Side-chain swaps in a minibinder against a Comamonadaceae response regulator

The surface covered by the binder lay across two helices and the neighbouring loops of a response regulator from Comamonadaceae. It was rich in acidic side chains, interspersed with aliphatic and aromatic ones. All structures and outcomes described here were computed, and none was measured.

Target sequence: MPNRQNPPLNLRALPDPQRAKPCVLVVDDDASVTDLIALRLGPDFRVVGVNDPEEAVETALREQPGLILCDIDMPGLRGDEVAFALSQEPDTARIPLVYLSGLVSGESQELDGVFGEHQALPKSASADVLRARVAEALGLSSDD

Starting minibinder, 63 residues: PRRRFTKEQRKLLIRLYRLFKRMARRREELEEIMRKVEEAKKSPDFEKLVEELIREIEERLRQ

Modelled complex:
């Protein structure tokens, strides 16, 4: 029976040492960003940081995260290109993706209806906002 | 399901996506190419079909 109660944010779901924390993949070429997000999410989530965007798809295939946070403005391979590549792989296409940045590419907006829609989260977001958006994207809520 | 694309196939898809971003003004043409991409994903000749699409789009962009 799948467990619909998610332990990190549900006070009724006691910690189970045999359950893995929900996994969040963070793609950003700036290691200080991935380190900060890991620190802010670390109590409740397993955070995997990726600083080379060309490794994002392979890392997602291996780690099977429940959520991907992906910077938009990265050299070499931009965040919308990472999102597109993830969307083309059956095993990663359903993983929710949220962009990090206040900037949303106009070109990816023009194609959102074809390649998917993605929300954005500012890197300056407070720890509380970050945790709430991550929980929402993972489908976590209080069970009453 | 398991991963369907090699690293080289992903590079081809990214090249195609970059071309789509350049063609965003021609909706009917984009829809035609998207149908061909979906069919290519089902084909054992995926790389050949995507490379042909890339060349076709590059030619259209020169005009």
């Amino acid at each position: 029976m799948p467990n619909r109660q998610n332990p990190p944010l549900n006070l009724r779901a006691l910690p189970d040492p045999q359950r893995a924390k929900p996994c969040v993949l963070v793609v950003d070429d700036d290691a200080s960003v991935t380190d900060l997000i890991a620190l802010r999410l670390g109590p409740d989530f397993r955070v995997v940081g990726v600083n080379d965007p060309e490794e994002a798809v392979e890392t997602a295939l291996r780690e099977q995260p429940g959520l991907i946070l992906c910077d938009i403005d990265m050299p070499g391979l931009r965040g919308d290109e990472v999102a597109f590549a993830l969307s083309q792989e059956p095993d990663t296409a359903r993983i929710p993706l949220v962009y990090l940045s206040g900037l949303v590419s106009g070109e990816s907006q023009e194609l959102d209806g074809v390649f998917g829609e993605h929300q954005a989260l500012p890197k300056s977001a407070s720890a509380d906002v970050l945790r709430a958006r991550v929980a929402e994207a993972l489908g976590l809520s209080s069970d009453d | 399901p398991r991963r369907r694309f090699t690293k080289e196939q992903r590079k081809l898809l990214i090249r195609l996506y970059r071309l789509f971003k350049r063609m965003a003004r021609r909706r009917e043409e984009l829809e035609e190419i998207m149908r061909k991409v979906e069919e290519a994903k089902k084909s054992p000749d995926f790389e050949k079909l995507v490379e042909e699409l890339i060349r076709e789009i590059e030619e259209r962009l020169r005009q």

In the starting model, the binder's first helix laid L13, I14, Y17 and F20 against the target, while R10, R18 and K21 formed salt bridges. Binder F5, in the preceding loop, and M34 and K41, in the second helix, also made contact. Each mutant was built from and compared with the parent sequence, meaning the best design up to that point.

When Y17T was applied to the binder, predicted binding went down. In the first helix, Y17 had hydrogen-bonded to target D80 and rested against D80, E81, F84, L111 and F115. The mutant could not be placed reliably on the target. Threonine was probably too short to span this patch, and it is also less suited to a helix.

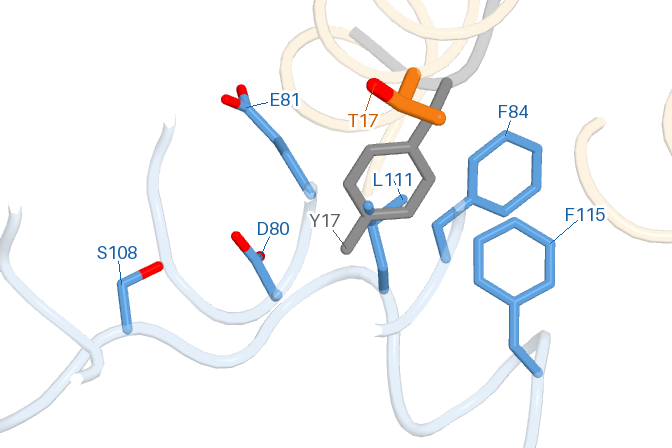
Y17T beside target D80, E81, F84 and F115, with the old side chain in gray, the new one in orange and target residues in blue. The close-ups each come from a single predicted structure, whose polar contacts are dashed; a bond that most other predictions lack is treated as absent in the text.

As far as modelled binding went, R2F was neutral. The loop arginine had grazed target P90 and D91, whereas phenylalanine settled against P90, and binder I14 exchanged its contact with target A85 for one with E81. The new nonpolar contact apparently added little, and the parent sequence was retained.

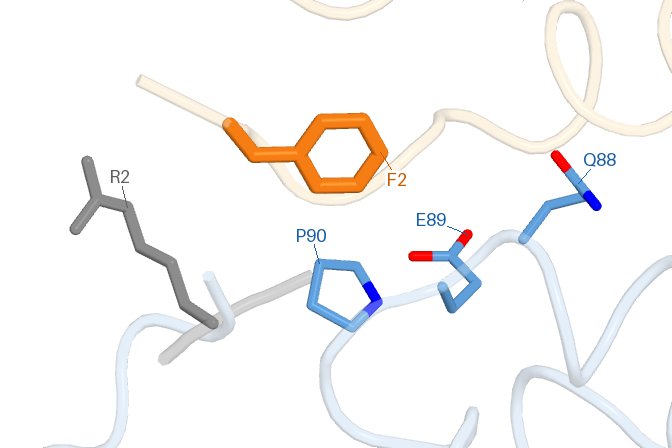
R2F near target Q88, E89 and P90, with the old binder laid onto the new pose.

Set against the parent sequence, R27P outperformed it in predicted binding. Neither residue made a lasting target contact from this site in the second helix, so the contacts did not explain the gain. Proline may have helped by restricting the backbone near the start of that helix. The swap was carried forward.

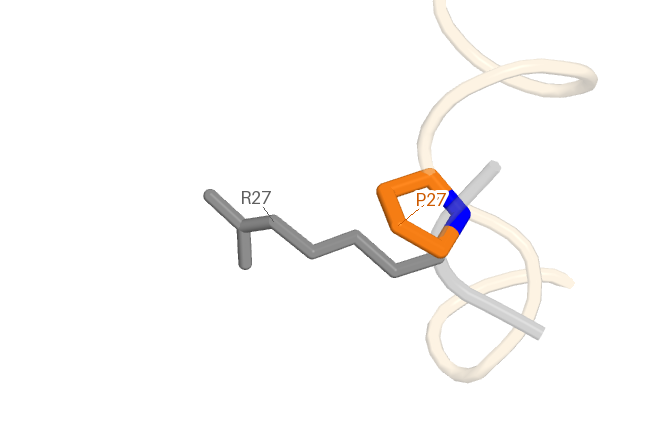
R27P, with no target residue close enough to be drawn.

In the Y17L+A24V mutant, computed recognition of the target was poorer. Leucine lay against target E81, F84, L111 and F115 but lost tyrosine's hydrogen bond and packing with D80. The loop valine only brushed target E110. Although binder K7 gained a salt bridge to target E55 and binder M34 reached target V114, these did not compensate, suggesting that position 17 needed more than hydrophobic bulk.

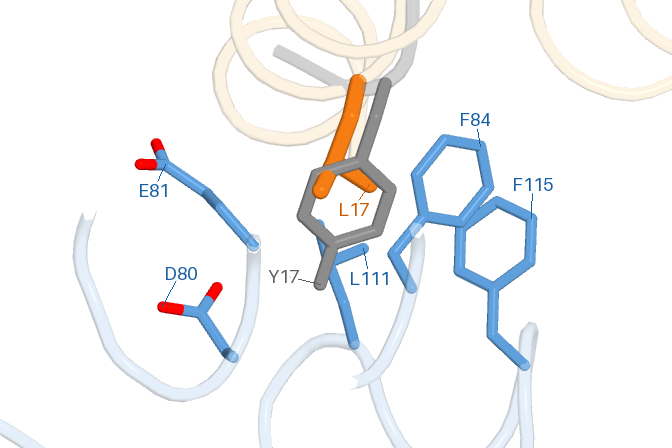
Y17L among target D80, E81, F84, L111 and F115.

For R3H+K41Q, predicted binding fell. Loop residue 3 traded a glancing contact with target E89 for packing against L61, while Q41 lost the lysine's hydrogen bond to target Q88. Binder F20 and M34 also came away from target F115. Weaker support from the second helix was a plausible cause, although neither swap was tested alone.

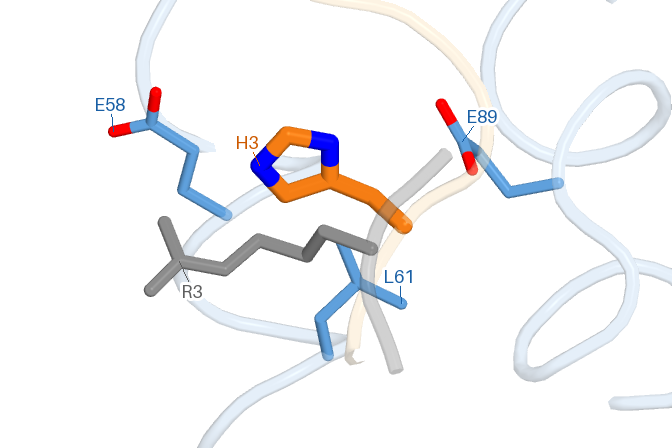
R3H near target E58, L61 and E89.

Following R3N+Y17N+M34F, modelled binding was reduced. N17 still met target F84 and F115 but no longer D80 or E81, and F34 lacked methionine's contact with target F115. N3 stayed marginal, and binder K7 gained a salt bridge to target E55. The loss could not be assigned to one swap, but it again fitted a need for tyrosine's reach at position 17.

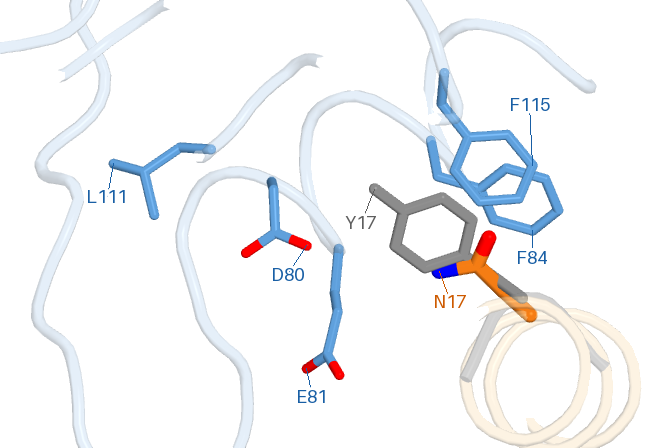
Y17N among target D80, E81, F84, L111 and F115.

When R3F+R18D+K41S was introduced, predicted binding dropped sharply, and no dependable bound arrangement emerged. In the parent sequence, first-helix R18 had hydrogen-bonded to the backbone of target G76 and formed a salt bridge with E81. Aspartate would put a negative charge beside that glutamate, making repulsion a likely contributor. The mutant also removed binder K41, the partner of target Q88, and the peripheral R3.

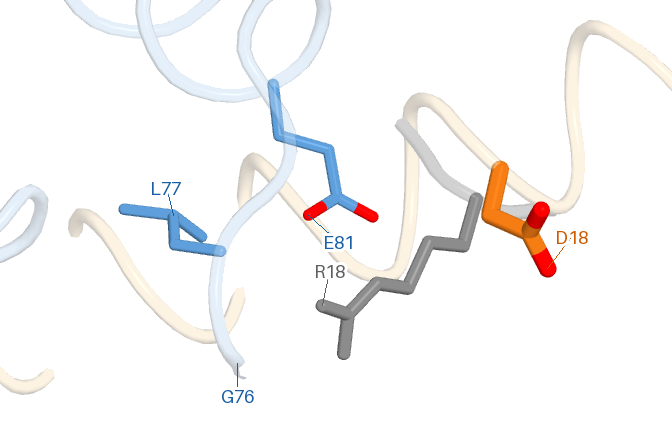
R18D beside target G76, L77 and E81.

In terms of computed binding, R2K+R4Q+R10Q was neutral. First-helix Q10 gave up arginine's salt bridges to target E58 and E89, but stayed against V57 and reached A85. In the loop, K2 and Q4 made backbone hydrogen bonds to target D91 and E89, respectively, and Q4 leaned on target P90. Either the bridges were dispensable or the loop contacts offset their loss. These swaps were not kept.

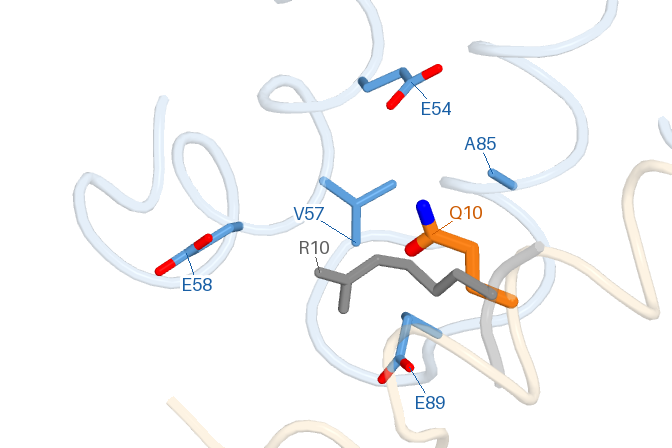
R10Q with target E54, V57, E58, A85 and E89.

The R2P+F20W mutant was predicted to outperform the parent sequence, and replaced it. Loop position 2 had no stable target contact before or after, and first-helix W20 lost phenylalanine's contact with target F115. Binder R25 gained packing against target G113, while binder K41 lost its bond to target Q88. These changes offered no clear explanation, and neither swap could be credited alone.

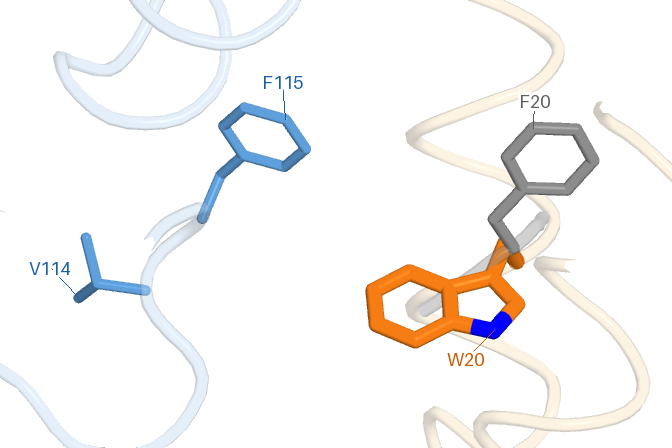
F20W near target V114 and F115.

In the K21R mutant, modelled recognition was intact but no better, so lysine stayed. Both side chains reached from the first helix to form salt bridges with target D80 and E81, close to the like charge of target R78. Arginine added packing against E81 without evident benefit, suggesting that the shared positive charge was what mattered.

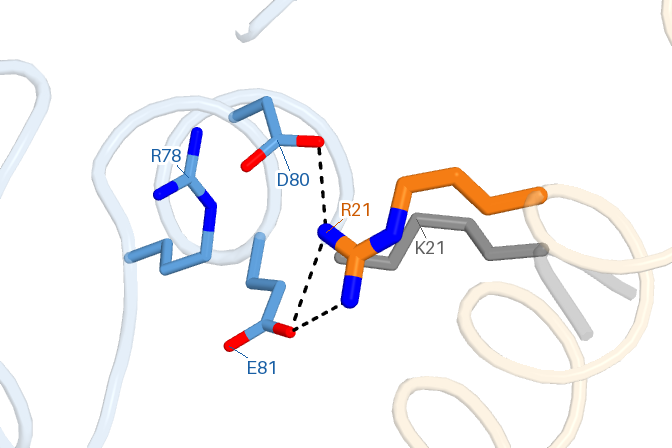
K21R beside target R78, D80 and E81.

With K11R, predicted binding stayed put. This first-helix lysine had no persistent partner, and arginine only skimmed target E54. So slight a contact was consistent with the flat result, and the parent sequence was unchanged.

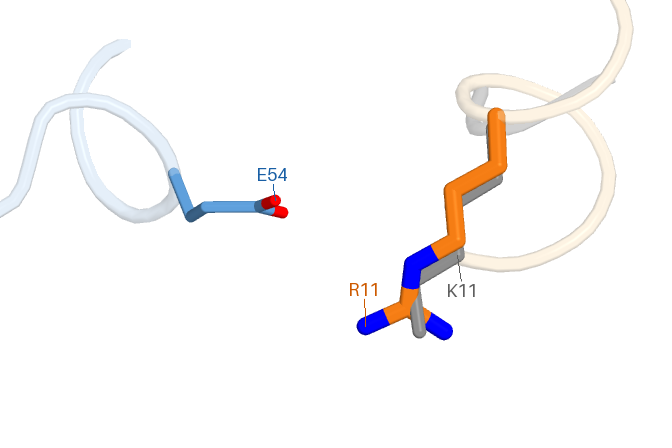
K11R near target E54.

Following K11R+I33M+V37A, computed binding was enhanced, and all three swaps were carried forward. R11 now formed a salt bridge with target E54, while second-helix positions 33 and 37 remained without steady target contacts. Binder W20 settled against target F84 and binder K41 regained target Q88, although binder R25 left target G113. Because K11R alone had been neutral, one or both second-helix swaps appeared necessary, perhaps through repacking of the binder's helices.

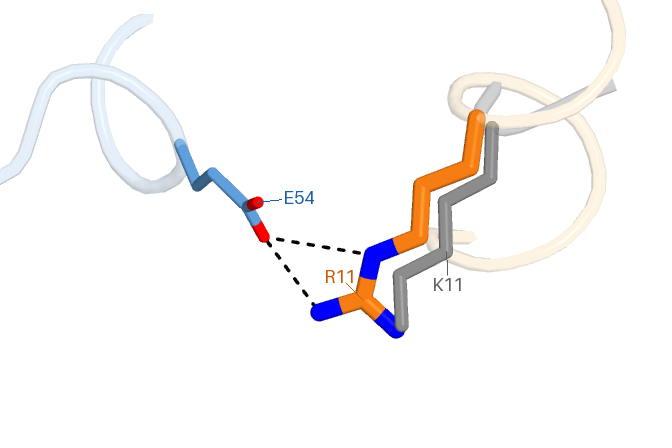
K11R, as part of K11R+I33M+V37A, near target E54.

When K7P+K21Y was applied, predicted binding declined. Both first-helix swaps removed salt bridges: P7 lost the one lysine had by then formed with target E55, and Y21 lost those to target D80 and E81, merely grazing D80 and G113. Reduced charge complementarity was the likely reason, although proline might also have altered the helix.

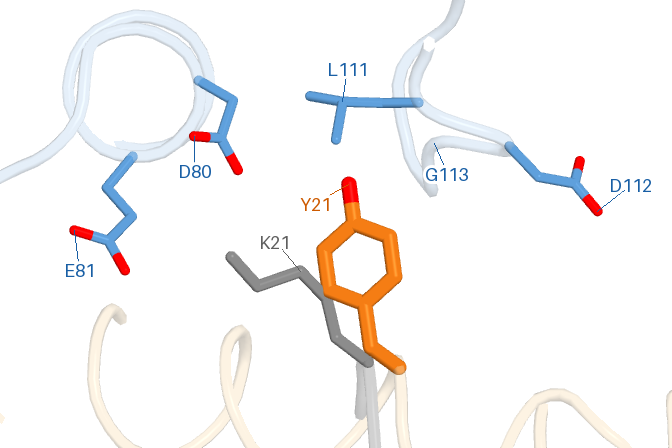
K21Y with target D80, E81, L111, D112 and G113.

For modelled binding, F5Y+I14F was strongly detrimental. Yet the contact partners were unchanged and did not explain the drop. Loop residue 5 still lay against target Q88 and E89, with a backbone hydrogen bond to E89, and first-helix residue 14 still met target L77, E81 and A85. The larger ring at 14 or the added hydroxyl at 5 may have fitted poorly.

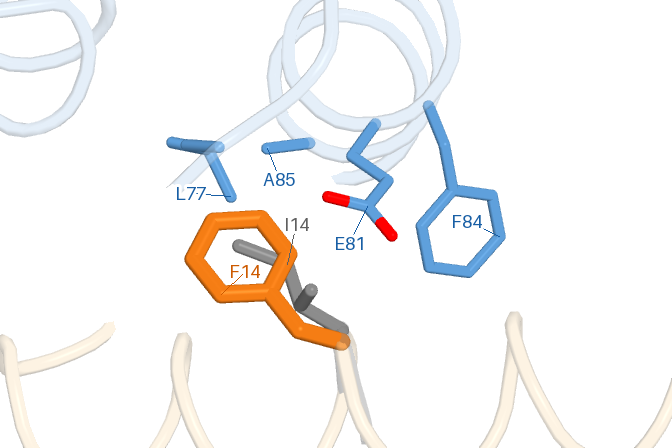
I14F among target L77, E81, F84 and A85.

Compared with the parent sequence, R25G+E47D came out ahead in predicted binding and was adopted. Neither loop position 25 nor third-helix position 47 held a target contact before or after. Any benefit was presumably indirect, for example through glycine easing the turn between the first two helices.

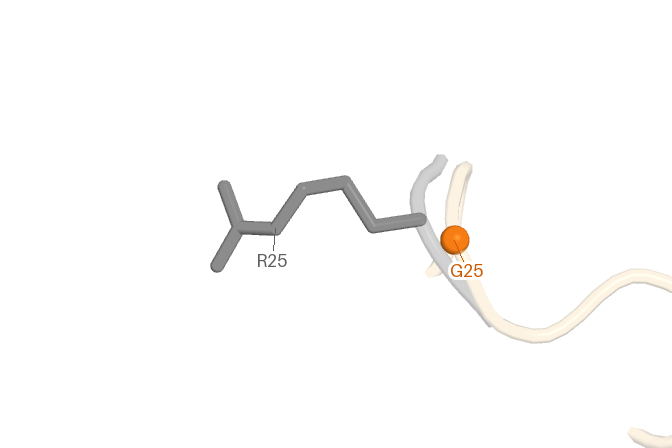
R25G, with no target residue near enough to be shown.

In the F5S+K21N+K41S mutant, computed recognition was far poorer. S5 hydrogen-bonded to target E89 but lost the ring's packing against Q88 and E89. N21 exchanged the salt bridges to target D80 and E81 for a hydrogen bond to the V114 backbone, and S41 no longer reached target Q88. Small polar groups apparently could not replace these contacts, although each swap's share was unresolved.

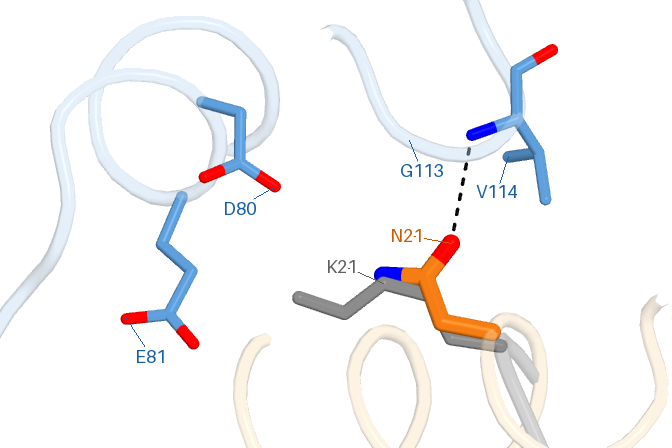
K21N with target D80, E81, G113 and V114.

For R4K+R18T, predicted binding fell steeply, and the binder's placement became uncertain. Loop R4 had rested on target L61, while R18 had engaged the target's G76 backbone and E81. Threonine introduced no opposing charge, so simply losing the reach and charge of R18 may have been enough, though a contribution from R4K could not be excluded.

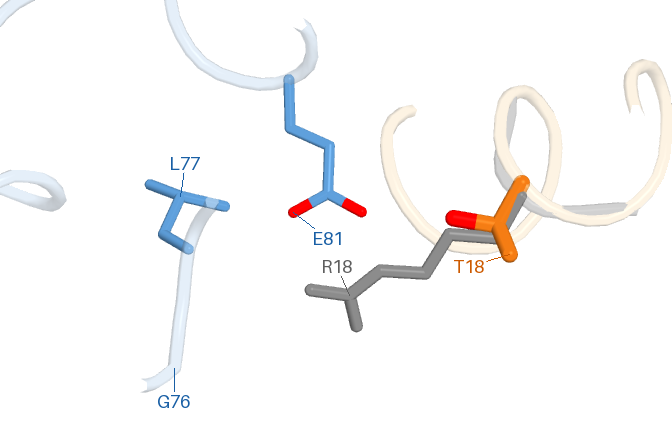
R18T beside target G76, L77 and E81, with the mutant laid onto the earlier design's pose.

The best design overall carried R2P+K11R+F20W+R25G+R27P+I33M+V37A+E47D. It was predicted to bind far better than the starting design, and its interface was modelled with confidence.

Final sequence: PPRRFTKEQRRLLIRLYRLWKRMAGRPEELEEMMRKAEEAKKSPDFDKLVEELIREIEERLRQ

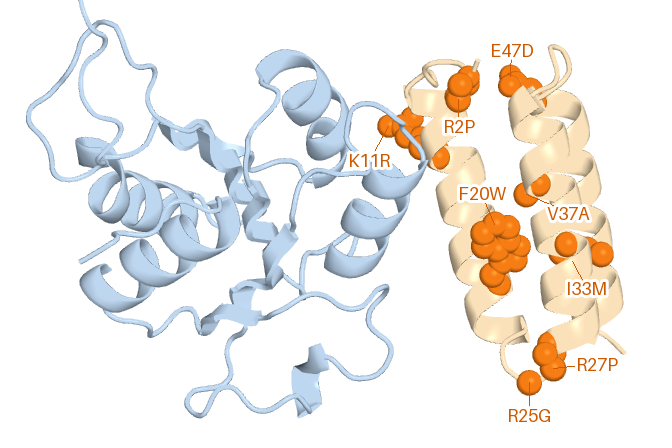
The final complex, with the target in pale blue, the binder in pale orange and side chains that differ from the start as orange spheres.

Against this target, the predictions favored a positively charged first helix with a few well-fitted hydrophobic and aromatic residues. Binder position 17 was best served by tyrosine, which could hydrogen-bond to target D80 while covering F84 and F115. Evidence from combined swaps favored arginine at binder position 18, facing target G76 and E81, and a positive charge at position 21, where lysine and arginine served equally against target D80 and E81. Binder K7, R10 and R11 extended the charge pairing to target E55, E58, E89 and E54, although R10 was replaceable alongside loop changes.

The preferred design also kept binder F5 against target Q88 and E89, binder I14 against target L77, and binder K41 within bonding distance of target Q88, and placed binder W20 on target F84. The predictions argued against shortening Y17, removing the charge at 18 or 21, or enlarging F5 and I14 together. They favored preserving those central contacts while varying the interface edge, loops and supporting helices, since every improved mutant included a swap at a position with no steady target contact.